# Nanobody variants against a bacterial Rieske protein

The target is a bacterial Rieske (2Fe-2S) protein, or possibly one domain of it. Its site consists mostly of loops, with some strand residues, and mixes charged, polar and hydrophobic side chains.

Target sequence: MTTRRGFIKSGCVACLLAASGASLLEGCATPLPMLKVASKSNELVVDPASFISERGNMLVVRTSQLEHDILLIKDGDNYRALYLRCTHEGVDLTATKNKIYCSSHGSVFDLEGKVLKEPALRPLKTFKTQLNNNQIIINLT

Starting nanobody, numbered sequentially along the chain: QLQLVESGGGLVQAGGSMRLSCAASRNVNIYRVGWHRQAPGKQRELVAKIYGGRTKYADSVKGRFTISRDNTKNTVYLQMNSLKVEDTAVYYCAAIEEGSPLRYWGQGTQVTVSS

In silico complex, binder last:
């Protein structure tokens, strides 16, 4: 049992345990859906149909105009857009369905972007959103 | 709106040197500026960045590449020494203004390193 208990890079505990015939790796191997979006006039336009019901209410939005991804969260007819840049050192964050993690120094944020675990001390940047003509508009300014 | 124009690419033999330039349409000193590259079939990756007096480099280019800035010419340079075939890529300049999440890209310049 003497190999590292943790992961072999990118893996998870469930993946190592699955070597003995455990079930599929749905929880570990199923990242949030990701959508690449070209920006126009410093806005991103996202079709609400991009939220795949089997995958819940969260979508990772990627655009070349930003250094980091956006976590777009649907809450009824409202949307929340969290910038996935750690407020401690500006590195990429990894979003899960429950929390947002920084792999550099272990900061954790909730799905409203508030700090749950230091060393980050400030909440995540958010972008304004609106629903216009059945399209989600994310304002990048 | 900030515009970035890369130049200086071309063909060079392995072991050689080349300098890339990124000319900016505005005062470059208020931007975080970086060079990225995209090799055929690979994702674009950060090579080097500069802001203020600080620089950072990808591990694969440390000791061989140097990023620098000339504020009088609004230009950021990437000096590439000891070039390897693996450095072959399209090189892109990117800039982010302080306090803004927005990144502006240049059009890119091809660097080809022959053995």
């Amino acid at each position: 049992m003497t190999t590292r208990r943790g992961f072999i890079k990118s893996g998870c505990v469930a993946c190592l345990l699955a070597a003995s015939g455990a079930s599929l790796l749905e929880g570990c191997a199923t990242p949030l859906p990701m959508l690449k979006v070209a920006s126009k006039s410093n806005e991103l336009v996202v079709d609400p149909a991009s939220f795949i019901s089997e995958r819940g209410n969260m979508l990772v939005v990627r655009t070349s105009q930003l250094e980091h991804d956006i976590l777009l969260i649907k809450d009824g007819d409202n949307y929340r857009a969290l910038y996935l840049r750690c407020t401690h050192e500006g590195v990429d964050l990894t979003a899960t369905k429950n929390k947002i993690y920084c792999s550099s120094h272990g900061s954790v944020f909730d799905l409203e972007g508030k700090v749950l675990k230091e060393p980050a001390l400030r909440p995540l940047k958010t972008f304004k959103t609106q629903l216009n003509n059945n399209q989600i508009i994310i304002n990048l300014t | 709106q900030l515009q970035l124009v890369e130049s200086g690419g071309g063909l060079v033999q392995a072991g050689g040197s080349m300098r890339l330039s990124c000319a900016a349409s505005r005062n470059v000193n208020i931007y975080r500026v970086g060079w990225h590259r995209q090799a055929p079939g690979k994702q674009r990756e950060l090579v080097a960045k500069i802001y203020g007096g600080r620089t950072k480099y990808a591990d694969s280019v440390k000791g061989r590449f140097t990023i620098s800035r000339d504020n009088t010419k609004n230009t950021v340079y990437l000096q590439m020494n000891s070039l390897k075939v693996e450095d072959t890529a399209v090189y892109y300049c990117a800039a982010i203004e302080e306090g803004s999440p927005l990144r502006y890209w240049g059009q890119g310049t091809q660097v080809t390193v022959s053995s």

All structures, and all verdicts on whether a substitution helps or hurts binding, are computed rather than measured.

Initially, the nanobody's CDR3 lies along the target's S64–E67 loop, while R32 in CDR1 reaches target E67. Each substitution is made in the nanobody, on the best design so far, and judged against that design.

## The CDR loops at the interface

R32Y is predicted to bind more weakly and is set aside. Arginine forms a salt bridge with target E67, despite lying near the target's positive R85. With tyrosine, the nanobody cannot be placed reliably, suggesting that the starting design depends on that bridge.

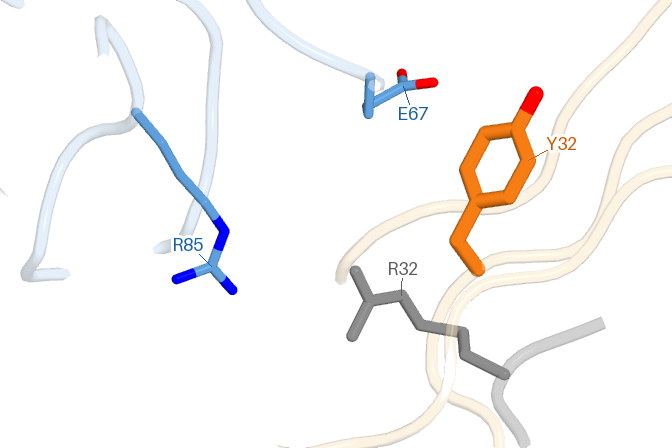
R32Y beside target E67 and R85, with the old side chain gray, the new one orange and target residues blue. Only one of the repeated predictions is pictured each time, with dashes for its possible hydrogen bonds; a bond that most other predictions lack is treated as absent in the text.

P101I, in CDR3, is predicted to bind much more tightly and is carried forward. Both residues rest against target L66, Y83, K125 and F127, and binder R32 now also leans on target E67. Those partners of position 101 offer a largely hydrophobic surface, counting the lysine's hydrocarbon stem. Isoleucine may fill it better, or free the backbone from proline's constraint.

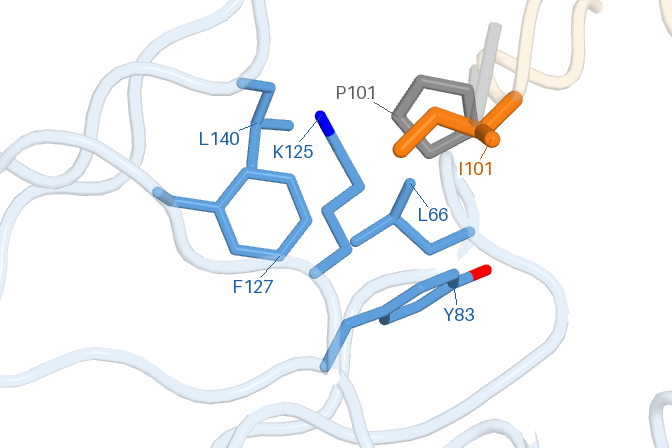
P101I with target L66, Y83, K125, F127 and L140.

In CDR2, Y51T is computed to be favorable, making P101I/Y51T the best design so far. Neither residue contacts the target consistently, so direct contacts do not explain the gain. Binder R32 is no longer close to target R85, however, which may ease charge repulsion.

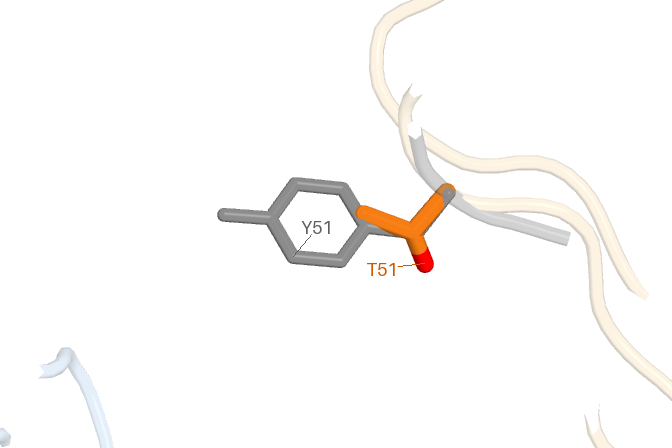
Y51T, with no target residue near enough to be drawn.

## Along the target's S64–E67 loop

The R103L design is predicted to bind more weakly. Arginine hydrogen-bonds to the backbone of target S64 and L66, pairs backbone to backbone with Q65, and lies against Q65 and E67. Leucine keeps the pairing and touches Q65 and L66, but loses the other hydrogen bonds, while binder I101 loses target Y83. New links from binder Y31 to target R85 and binder K49 to target E67 apparently cannot compensate.

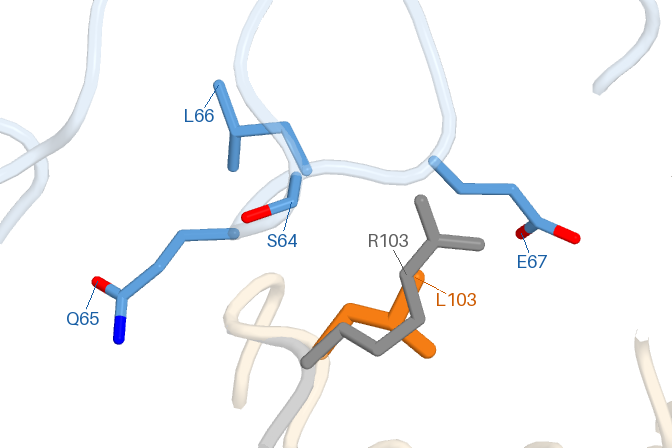
R103L with target S64, Q65, L66 and E67.

R103Q is computed to be strongly unfavorable, so arginine stays. Glutamine preserves the bonds to target S64 and Q65, but loses the L66 bond and E67 contact, and the nanobody shifts position. Binder Y31 and K49 gain the same links as before. Both replacements suggest that arginine's long polar side chain helps hold this loop by its backbone.

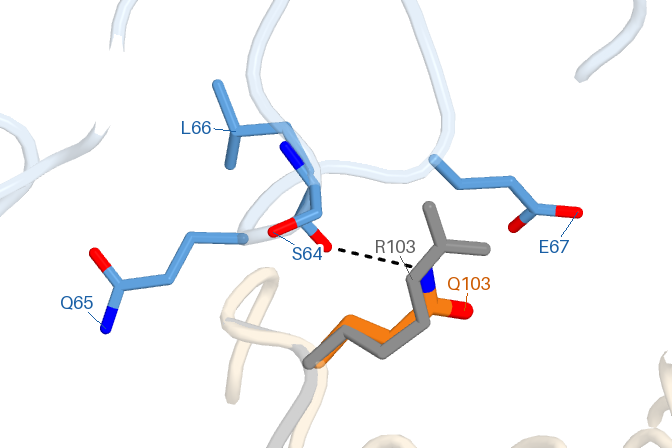
R103Q alongside target S64, Q65, L66 and E67.

With R32G, the nanobody is predicted to bind much more weakly, and the substitution is dropped. Glycine has no side chain to replace arginine's salt bridge and packing with target E67, and no dependable binding arrangement emerges. Added flexibility in CDR1 may contribute.

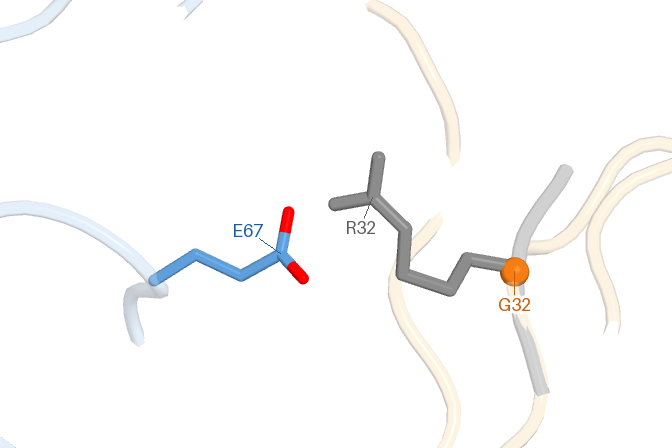
R32G laid onto the earlier design's pose, with target E67.

L102F is computed to be strongly unfavorable, so leucine remains. Leucine touches target Q65 and L140, and phenylalanine adds N42 and L66. The contacts alone do not explain the penalty, though the rigid ring may fit this space poorly.

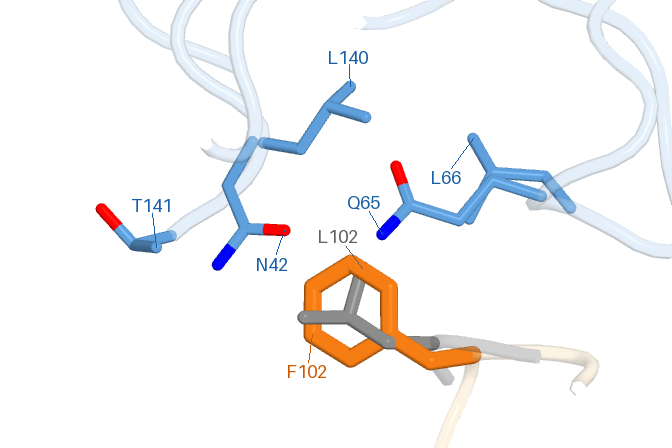
L102F among target N42, Q65, L66, L140 and T141.

I96K, in CDR3, is predicted to bind much more weakly and is not kept. Isoleucine sits against target E67, where lysine might seem a natural charge partner, yet the modelled complex becomes uncertain. Another positive charge in a region already served by binder R32 and R103 may be hard to accommodate.

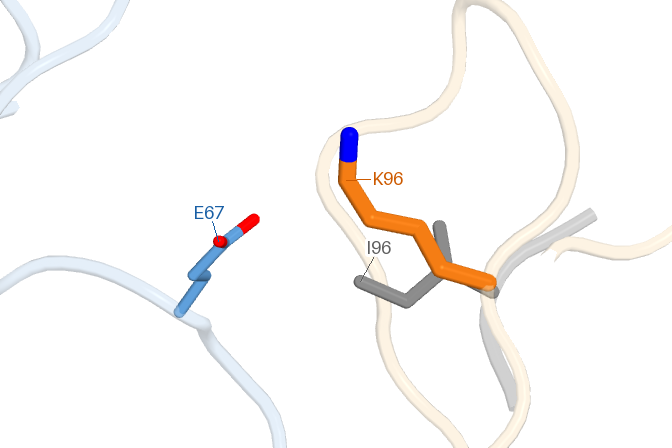
I96K next to target E67.

## CDR1 and CDR2 around target E67

R32Y, now made on P101I/Y51T, is predicted to bind more tightly, and R32Y/Y51T/P101I becomes the best design so far. Tyrosine gives up the salt bridge but still lies against target E67, which gains a salt bridge from binder K49 and a hydrogen bond from binder T51. The nanobody's framework Q43 also bonds to target K36. Meanwhile, binder I96 and R103 lose contact with E67, and binder L102 with target L140.

The same substitution was unfavorable in the starting design, so its effect depends on the background. T51 may help take over the polar contacts, or I101 may steady the complex, but these designs do not separate their roles.

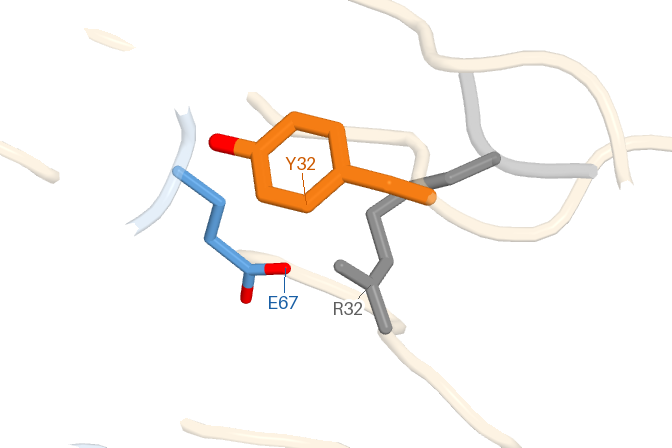
R32Y beside target E67.

T51K is computed to be unfavorable, and threonine stays. Lysine trades threonine's hydrogen bond to target E67 for a salt bridge, and bonds to target H68 and the G90 backbone. But it also approaches the target's positive R85, and binder R54 loses its hydrogen bonds to the backbone of target E89 and G90. Those costs probably outweigh the additions.

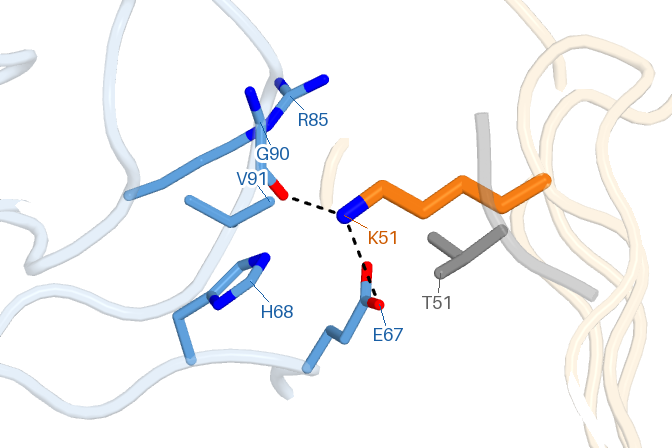
T51K with target E67, H68, R85, G90 and V91.

## CDR3 between target Q65 and F127

The L102Q design is predicted to bind much more weakly. Leucine's packing against target Q65 gives way to a hydrogen bond with the same residue. That bond may not repay the cost of taking a polar amide out of water.

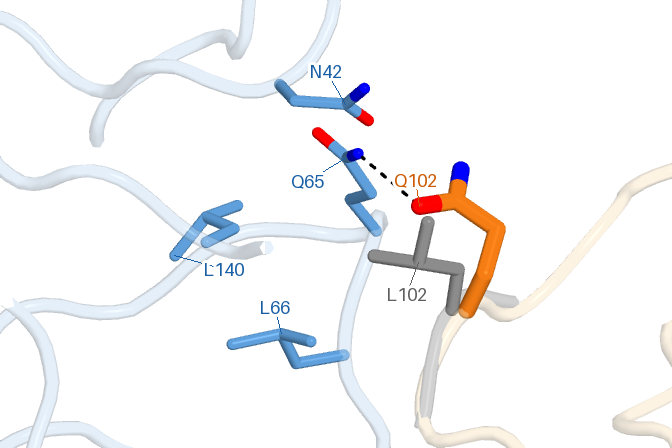
L102Q with target N42, Q65, L66 and L140.

L102Y is computed to be strongly unfavorable, leaving leucine in place. Tyrosine keeps contact with target Q65, adds L140 and bonds to the backbone of L140 and T141. Elsewhere, binder I101 loses target K125, and binder R54 loses its bond to target G90. Taken with phenylalanine and glutamine, this suggests that position 102 needs a nonpolar side chain of moderate size.

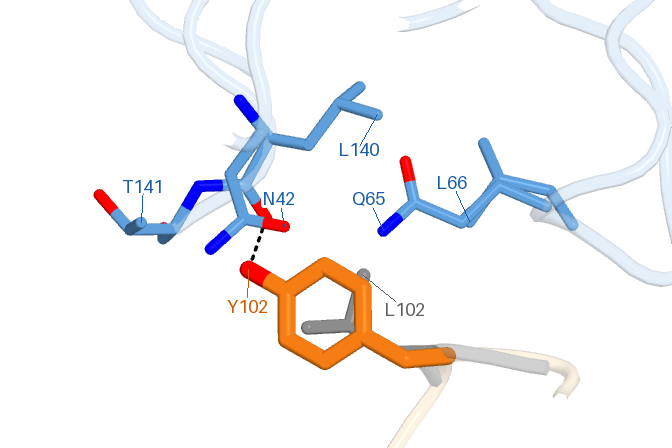
L102Y among target N42, Q65, L66, L140 and T141.

The reversion I101P is predicted to bind much more weakly, so isoleucine is retained. Proline still meets target L66, Y83, K125 and F127, but binder T51 no longer rests against target E67, and the bond from binder R54 to target G90 disappears. Isoleucine is thus preferred in both backgrounds, perhaps partly because it affects how CDR2 is seated.

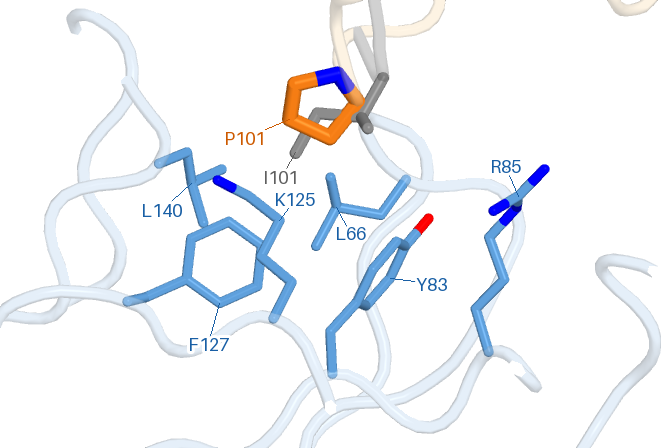
I101P with target L66, Y83, R85, K125, F127 and L140.

## The CDR1 side of the interface

Y32S is computed to be unfavorable and is set aside. Serine hydrogen-bonds to target E67, and binder I96 and R103 regain contact there. However, binder T51 loses its hold on E67, and binder Q43 its bond to target K36. The tyrosine ring may support an arrangement that a small hydroxyl side chain cannot.

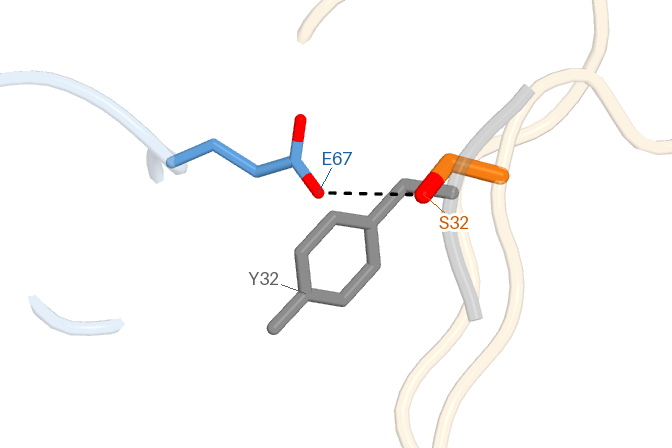
Y32S next to target E67.

At the neighboring position, Y31E is predicted to bind much more weakly, so tyrosine stays. Tyrosine only grazes target E67 and G90, and glutamate only brushes R85, so direct contacts explain little. Binder T51 loses its E67 contacts and binder R54 its G90 bond. A negative charge near the target's acidic E67 may disturb that network.

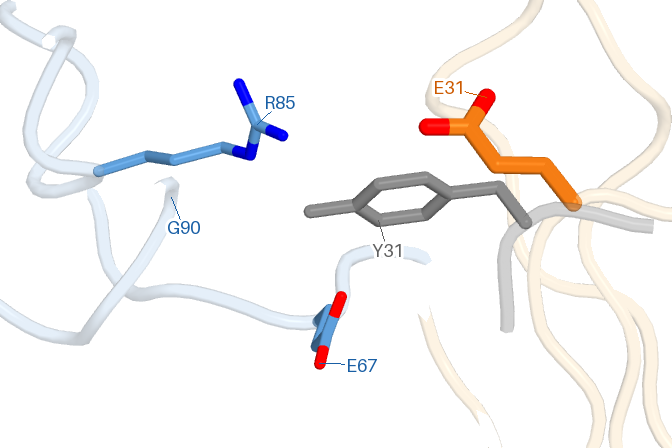
Y31E with target E67, R85 and G90.

Y32V is computed to be unfavorable and is dropped. Valine scarcely reaches target E67, and the same binder T51 and Q43 contacts vanish as with serine, although binder I96 and L102 regain target E67 and L140, respectively. Hydrophobic character without tyrosine's reach seems insufficient.

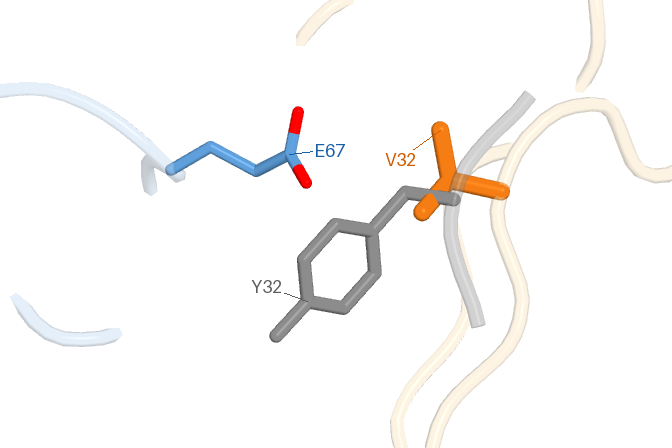
Y32V beside target E67.

## The hydrophobic patch at target Y83

With I101Y, the nanobody is predicted to bind more weakly, and isoleucine stays. Tyrosine keeps target Y83 and K125 but loses L66 and F127, while binder L102 regains target L140. A flat ring appears to cover this patch less fully than a branched aliphatic chain.

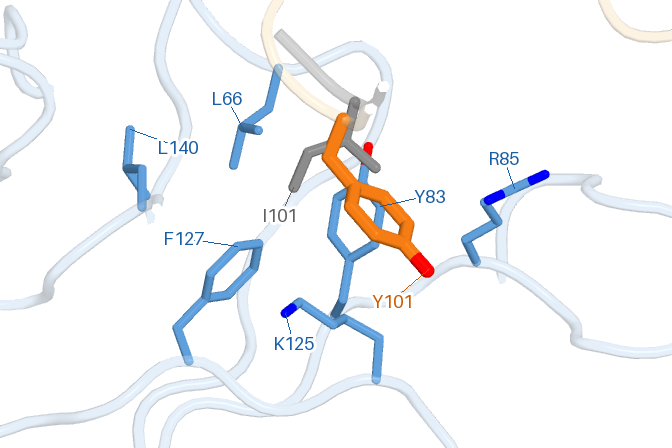
I101Y with target L66, Y83, R85, K125, F127 and L140.

## The interface as a whole

The best design overall is R32Y/Y51T/P101I. It is predicted to bind much more tightly than the start, and its interface is modelled with confidence.

Final sequence: QLQLVESGGGLVQAGGSMRLSCAASRNVNIYYVGWHRQAPGKQRELVAKITGGRTKYADSVKGRFTISRDNTKNTVYLQMNSLKVEDTAVYYCAAIEEGSILRYWGQGTQVTVSS

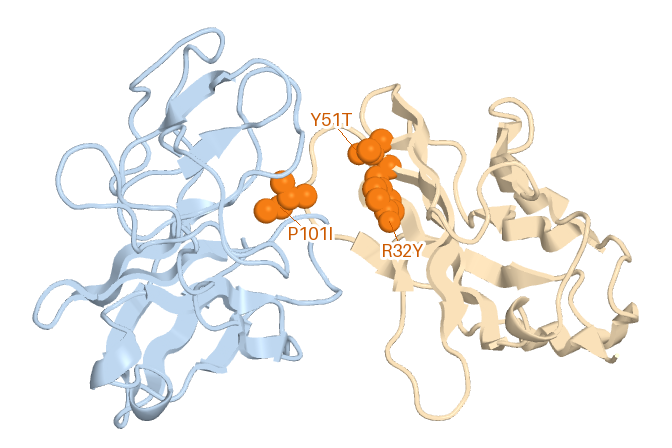
The final complex, with the target pale blue, the nanobody pale orange and side chains that differ from the start as orange spheres.

In CDR3, the predictions favor isoleucine at 101 against target L66, Y83, K125 and F127, leucine at 102 against target Q65, and arginine at 103 bonding to the target's S64–L66 backbone. Framework W105 also holds target S64.

Around target E67, they favor a shared grip, with binder Y32 supplying packing, K49 a salt bridge and the small, polar T51 a hydrogen bond. Tyrosine at 32 is favored only in the background carrying Y51T/P101I. Binder R54 extends the interface to the backbone of target E89 and G90, and binder Q43 to target K36.

In the nanobody, the predictions argue against proline or tyrosine at 101, aromatic rings or glutamine at 102, leucine or glutamine at 103, small residues at 32, lysine at 51 or 96, and glutamate at 31. Extra contacts alone are a poor guide on this target, particularly when other residues lose theirs.